# Substitutions in a minibinder against 3-dehydroquinate dehydratase

A phenylalanine projected from a helix of the target, 3-dehydroquinate dehydratase, beside a strand whose backbone was open to pairing. A 66-residue minibinder was modelled against this site. All structures and outcomes reported here were computed, and none was measured in an experiment.

Target sequence: MSQLKRILLLNGPNLNMLGVREPTHYGSLSLKTIEQDLQSLAQQYAVELSCFQANSEEKLIEKIHQSFQQIDFIIINPAAFTHTSVALRDALLAVAIPFVEVHLSNVHKREPFRHHSYFSDVAEGVICGLGAKGYEFALQFAVSFLKK

Starting binder sequence: HNPDELEIRLEFLDTPGRPKRVRFVVGKKTGKLLIVAEAEEPFTDAQYDVIIAALIRLKRAYDALQ

Here is the predicted structure of the unmutated complex.
């Protein structure tokens, strides 16, 4: 517990489908591949990384509650809940775990309803439009944040 | 131009008329990070190296203000 910092990666709805439809000839962008690469980086940084994905607010909220006093930093890609979920926002505020918000695409270049985030004003940072590499930058940010 | 922020902008011109762009912002007092990238094609490994170097430069500039 007191030896390693513990980071939780949360992925919201439909991110389990990354790379499932029409994969390319080279390394489809799958959630499993992203998680495996991040686990390798976490080992290099001497931090513990756990990963969780769900399509429902309930499961994501429950996971956040379970993280209370167990997790030191959250990396969250809220997916569609970015634009709709006050409940998920409030769950993060309730546990008071610092977090960074990640998106694979630039949500500000998409439909107008994707321009607002319920998380960005309370997040420690926002990273969007870097594809899977955005998760790696988020992990580096979390590690730096925790070392102060 | 926001005096409370540090900012770096990158542009890559490998697609005519459709540059790839990355904007980095950090709040001088808060340390809040914003990275926004815009590209219609994936960044190359070399472009990610430039992006990483820019982030390191931004962090150094932020640290120098503390």
């Amino acid at each position: 517990m007191s030896q390693l910092k513990r980071i939780l990666l949360l992925n919201g709805p439909n991110l389990n489908m990354l790379g499932v439809r029409e994969p390319t000839h080279y390394g489809s962008l799958s959630l499993k591949t992203i998680e495996q690469d991040l686990q390798s980086l976490a080992q290099q940084y001497a931090v513990e990384l756990s990963c969780f994905q769900a399509n429902s607010e309930e499961k994501l909220i429950e996971k956040i509650h379970q993280s209370f006093q167990q997790i030191d930093f959250i990396i969250i890609n809220p997916a569609a809940f970015t634009h709709t979920s006050v409940a998920l926002r409030d769950a993060l505020l309730a546990v008071a775990i610092p977090f960074v918000e990640v998106h694979l695409s630039n949500v500000h270049k998409r439909e107008p309803f994707r321009h607002h985030s319920y998380f960005s004003d309370v997040a420690e940072g926002v990273i969007c439009g870097l594809g899977a590499k955005g998760y790696e930058f988020a992990l580096q940010f979390a590690v730096s944040f925790l070392k102060k | 131009h926001n005096p409370d922020e540090l900012e770096i902008r990158l542009e890559f011109l490998d697609t005519p008329g459709r540059p790839k762009r990355v904007r980095f912002v950090v709040g001088k007092k808060t340390g809040k990070l914003l990275i926004v990238a815009e590209a219609e094609e994936p960044f190359t490994d070399a472009q990610y190296d430039v992006i990483i170097a820019a982030l390191i430069r931004l962090k150094r500039a932020y640290d120098a203000l503390q």

In the starting design, Leu33, Ile35 and Ala37 of the binder's third strand formed backbone hydrogen bonds with target Glu124, Val126 and Cys128. The binder's first helix lay across target Phe137. Every substitution below was made in the binder.

## Glutamate in place of Asp63

Asp63, on the first helix, had no lasting contact with the target. The change to glutamate was predicted to be neutral for binding and was not kept. Glutamate also found no steady partner, so its extra reach apparently added nothing.

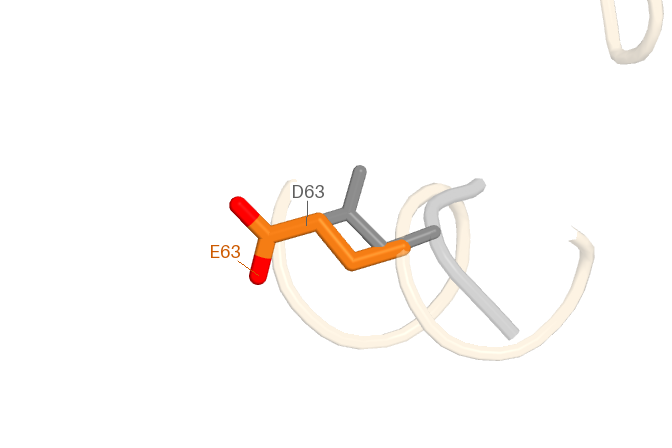
Glutamate (orange) in place of Asp63 (gray), with no target residue (otherwise blue) near enough to be drawn. The close-ups each come from a single predicted structure, whose polar contacts are dashed; the text follows the consensus of the predictions, so the two can differ.

## Methionine in place of Val26

Val26, on the second strand, made no steady contact with the target. The methionine form was predicted to perform better than the running best and replaced it. Met26 had no steady contact either, although binder Lys59 gained a hydrogen bond to target Ser144. The benefit may have been indirect, through altered packing within the binder.

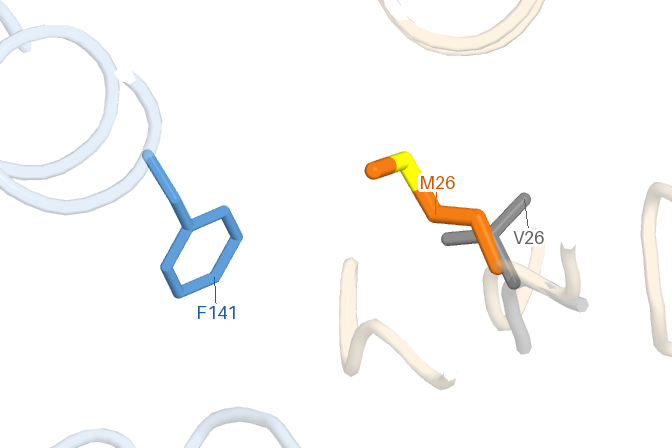
Methionine in place of Val26, with target Phe141.

## Isoleucine in place of Lys59

Lys59, on the first helix, formed a hydrogen bond to target Ser144. With isoleucine there, predicted binding improved over the running best, and the substitution was carried forward. Ile59 rested against Ser144, binder Met26 reached target Phe141, and binder Leu55 reached target Gln140, while binder Ile35 lost contact with target Leu130. A nonpolar side chain probably let the binder sit more closely along the target helix.

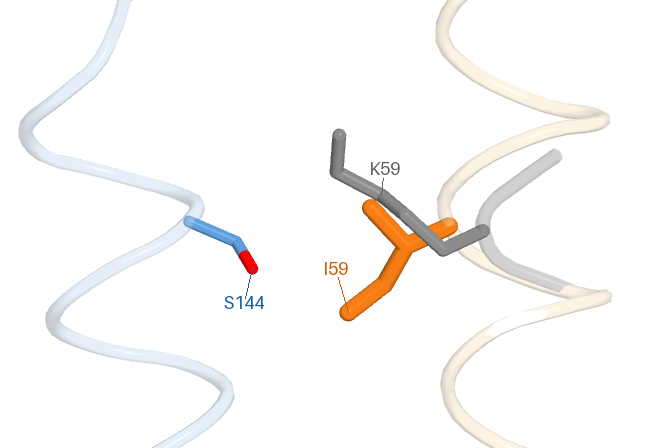
Isoleucine in place of Lys59, with target Ser144.

## Methionine in place of Leu33

Leu33, on the third strand, paired with the backbone of target Glu124 and Val126 and touched Ile127 and Phe141. Methionine reduced predicted binding, so leucine stayed. Met33 preserved these contacts and added target Gly125, so lost contacts did not explain the result. Branched leucine may simply have fitted the space better.

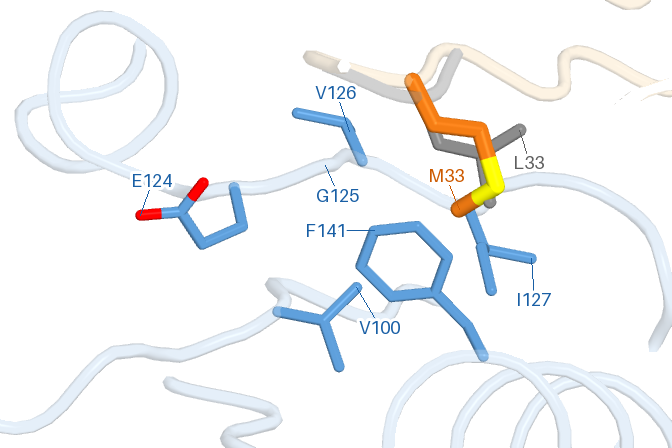
Methionine in place of Leu33, with target Val100, Glu124 through Ile127, and Phe141.

## Arginine in place of Ile35

Ile35, in the middle of the paired strand, bonded to the backbone of target Val126 and Cys128 and lay against Ile127. Arginine greatly weakened the predicted interaction and was rejected. The mutant could not be placed on the target with confidence, probably because a long, charged side chain did not suit this nonpolar part of the interface.

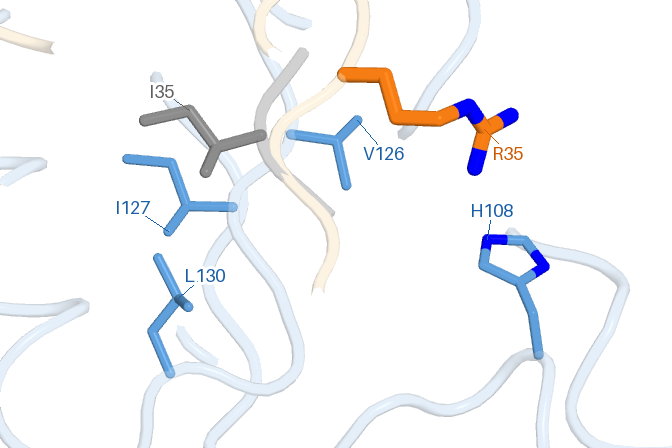
Arginine in place of Ile35, with target His108, Val126, Ile127 and Leu130.

## Asparagine in place of Glu38

Glu38, further along the third strand, only grazed target loop residues Asn106 and Lys109. With asparagine, predicted binding stayed level, and the running best was unchanged. Asn38 lay against Lys109 and formed a hydrogen bond to it. That bond may only have offset the loss of a negative charge near the lysine.

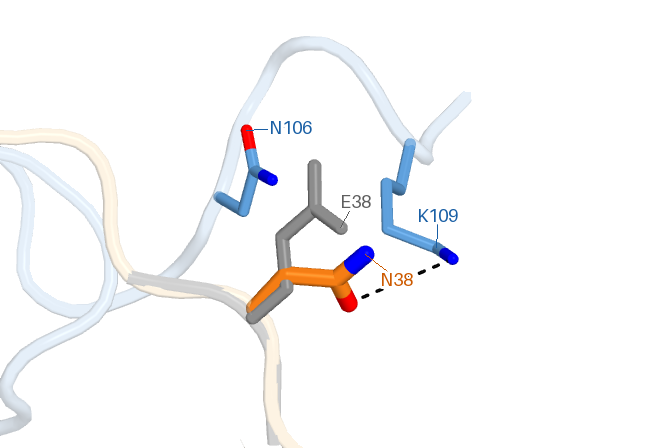
Asparagine in place of Glu38, with target Asn106 and Lys109.

## Glutamine in place of Tyr48

Tyr48, on the first helix, formed a hydrogen bond to the backbone of target Leu130 and touched Leu130, Lys133 and Phe137. The change to glutamine hurt predicted binding and was discarded. Only the Lys133 contact survived. Glutamine apparently could reproduce neither the ring's broad surface nor the placement of its hydroxyl.

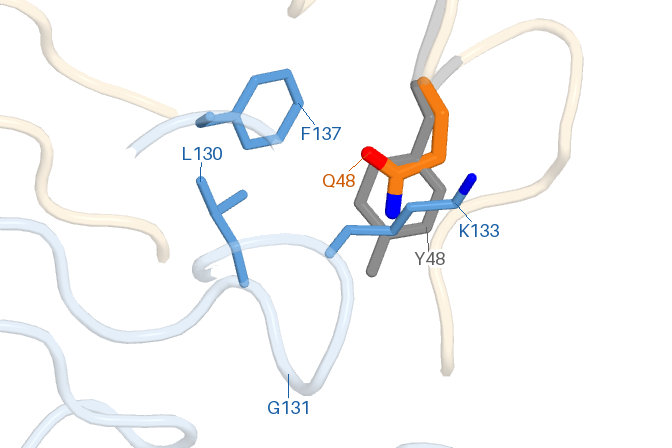
Glutamine in place of Tyr48, with target Leu130, Gly131, Lys133 and Phe137.

## Tyrosine in place of Val36

Val36, on the third strand, touched target Cys128. Against the target, the tyrosine form was predicted to perform on a par with the running best, and valine remained. Tyr36 touched the same cysteine and gained no new partner. Side chains alternate along a strand, so this one probably pointed away from the tightly packed face and had room to spare.

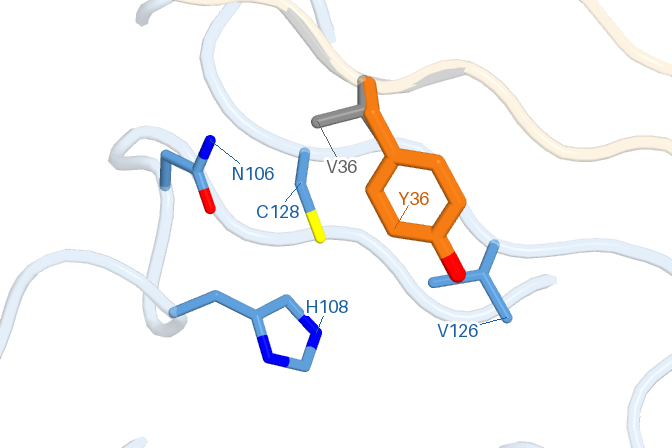
Tyrosine in place of Val36, with target Asn106, His108, Val126 and Cys128.

## Tyrosine in place of Leu34 and aspartate in place of Tyr48

Leu34, on the third strand, touched target Val126, while Tyr48 engaged target Leu130, Lys133 and Phe137. With both substitutions, predicted binding deteriorated versus the running best, and neither was kept.

Tyr34 still touched Val126, but Asp48 lost the hydrogen bond and retained only Lys133. Binder Lys32 gained a bond to the backbone of target Ala123, and binder Met26 parted from target Phe141. The resemblance to the Gln48 mutant suggested that removing Tyr48 was costly, although the effect of Tyr34 was not isolated.

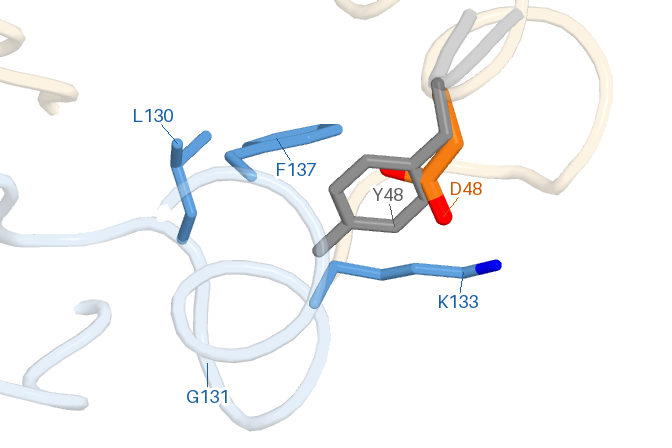
Aspartate in place of Tyr48, with target Leu130, Gly131, Lys133 and Phe137.

## Tyrosine in place of Lys32 and tryptophan in place of Asp63

Lys32, on the third strand, formed hydrogen bonds to the backbone of target Ser120 and Asp121, whereas Asp63 had no steady partner. Together, the substitutions sharply reduced predicted binding, and both were dropped. No reliable complex emerged. Losing the lysine's amino group, which suits backbone carbonyls, was a plausible cause, but the bulky tryptophan could also have contributed.

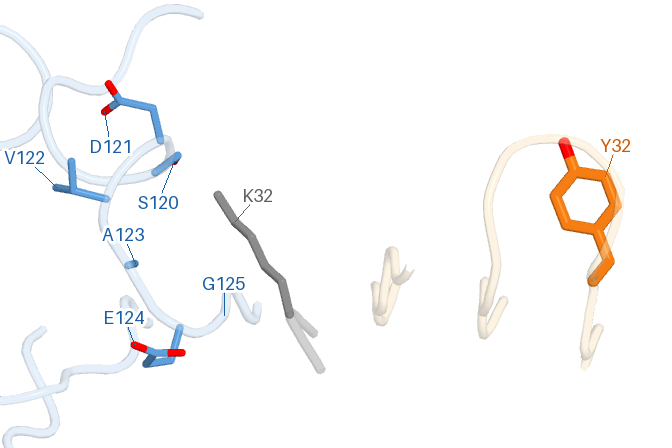
Tyrosine in place of Lys32, laid onto the earlier design's pose, with target Ser120 through Gly125.

## Isoleucine in place of Leu55

Leu55, on the first helix, lay against target Phe137 and Gln140. Isoleucine weakened the predicted interaction and was not retained. Ile55 reached only Phe137. Binder Met26 also lost target Phe141, and binder Tyr48 no longer pressed against target Leu130. Since the two side chains are isomers, shape was the likely cause: branching nearer the backbone may have shifted the helix.

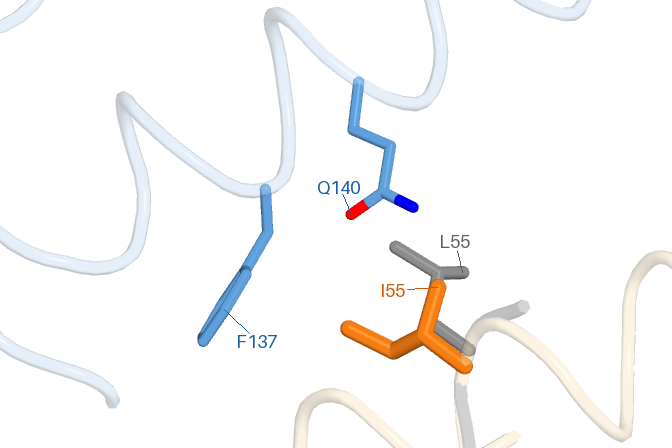
Isoleucine in place of Leu55, with target Phe137 and Gln140.

## Histidine in place of Ile51

Ile51, one helical turn from Leu55, touched target Leu130 and Phe137. With histidine, predicted binding fell steeply, and the mutant was set aside. His51 held no steady contact, although binder Ile35 now met Leu130 and Phe137 and binder Lys32 bonded to the backbone of target Ala123. The rigid, polar ring probably matched this hydrophobic patch poorly.

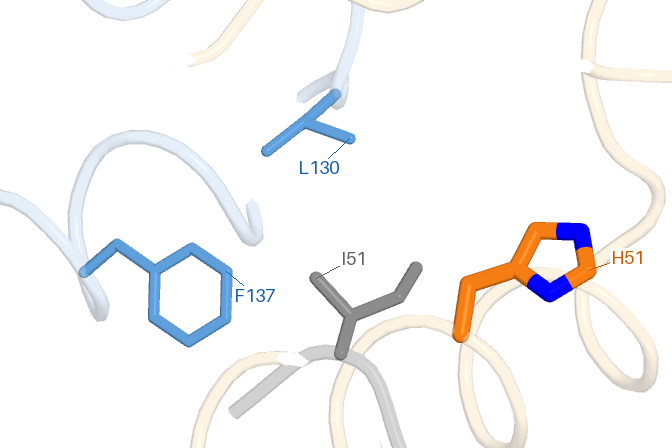
Histidine in place of Ile51, with target Leu130 and Phe137.

## Methionine in place of both Ile51 and Ile52

Both helix isoleucines touched target Phe137, and Ile51 also touched target Leu130. The double change helped predicted binding, and this mutant became the running best.

Met51 and Met52 preserved those contacts, and Met52 extended to target Gln140. Binder Ile56 also reached Gln140, while binder Ile35 gained Leu130 and Phe137. Flexible, nonpolar side chains may have settled more closely around the phenylalanine, but neither substitution could be credited alone.

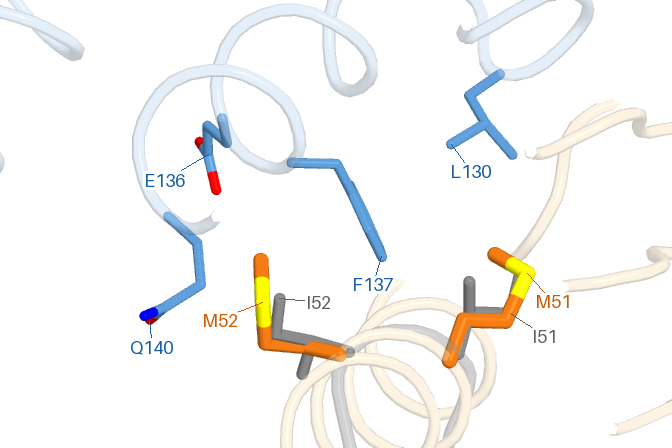
Methionine in place of Ile51 and Ile52, with target Leu130, Glu136, Phe137 and Gln140.

## Glutamate in place of Leu33

Leu33 still joined the strand pairing, with its side chain against target Ile127 and Phe141. The glutamate form was predicted to perform far worse than the running best and was rejected. Its position on the target was uncertain. Burying a carboxylate among nonpolar residues was the likely penalty, consistent with the smaller loss for uncharged methionine.

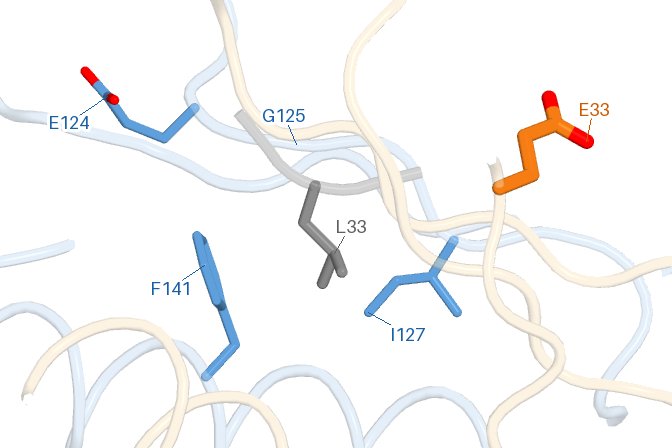
Glutamate in place of Leu33, laid onto the earlier design's pose, with target Glu124, Gly125, Ile127 and Phe141.

## Glycine in place of Ala37

Ala37, on the third strand, paired with the backbone of target Cys128 and touched Gly129 and Leu130. With glycine, predicted binding held steady versus the running best, which kept alanine. Gly37 maintained the pairing but lost the other contacts, suggesting that the backbone mattered more here than the methyl group.

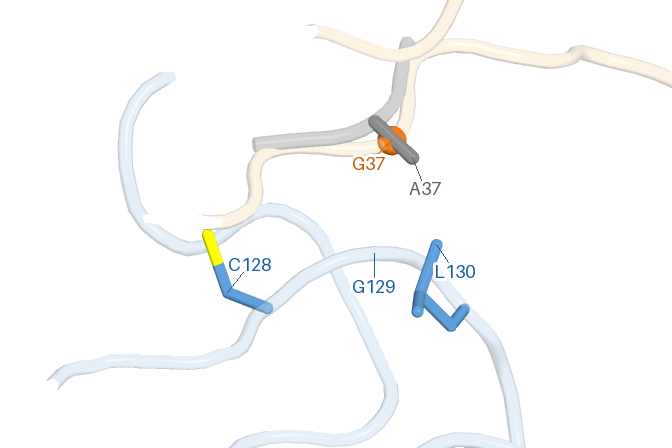
Glycine in place of Ala37, with target Cys128, Gly129 and Leu130.

## Glutamate in place of Asp63 in a changed background

In the running best, Asp63 now formed a salt bridge with target Lys148. Glutamate left predicted binding essentially as it was and was not adopted. Glu63 merely brushed target Ser144, and both the bridge and the contact between binder Tyr62 and Lys148 disappeared. These peripheral interactions therefore seemed to contribute little.

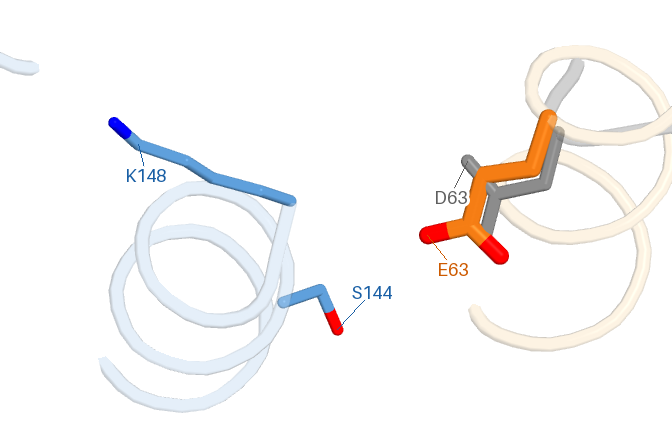
Glutamate in place of Asp63, with target Ser144 and Lys148.

## The resulting design and the preferences of the site

The best design overall carried methionine in place of Val26, Ile51 and Ile52, and isoleucine in place of Lys59. It was predicted to bind far better than the starting design, and its interface was modelled with confidence.

Final binder sequence: HNPDELEIRLEFLDTPGRPKRVRFVMGKKTGKLLIVAEAEEPFTDAQYDVMMAALIRLIRAYDALQ

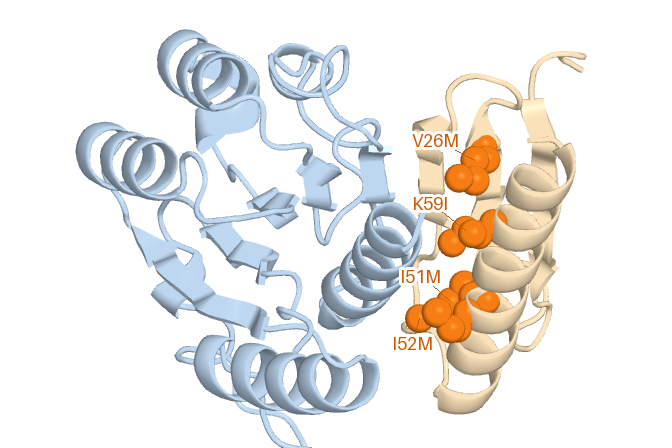
The whole final complex, with the target in pale blue, the binder in pale orange and the side chains that differ from the start as orange spheres.

The predictions favored a binder strand that paired with the target backbone from Glu124 to Cys128 and presented branched, nonpolar side chains, Leu33 and Ile35, to the surface around target Ile127. On the binder helix, they favored enclosing target Phe137 with a hydrogen-bonding tyrosine at 48, methionines together at 51 and 52, and leucine at 55. Nonpolar isoleucine at 59 and methionine at 26 were also preferred. Lys32 appeared worth keeping for its bonds to the target loop, though it was never changed alone.

Binder positions 36, 37 and 38 tolerated the substitutions tried, as 63 tolerated glutamate. The predictions disfavored the charged residues tried at 33 and 35, histidine at 51 and smaller polar residues at 48. Even methionine at 33 and isoleucine at 55 lowered predicted binding, so the center of this site appeared to require a matching shape as well as nonpolar chemistry.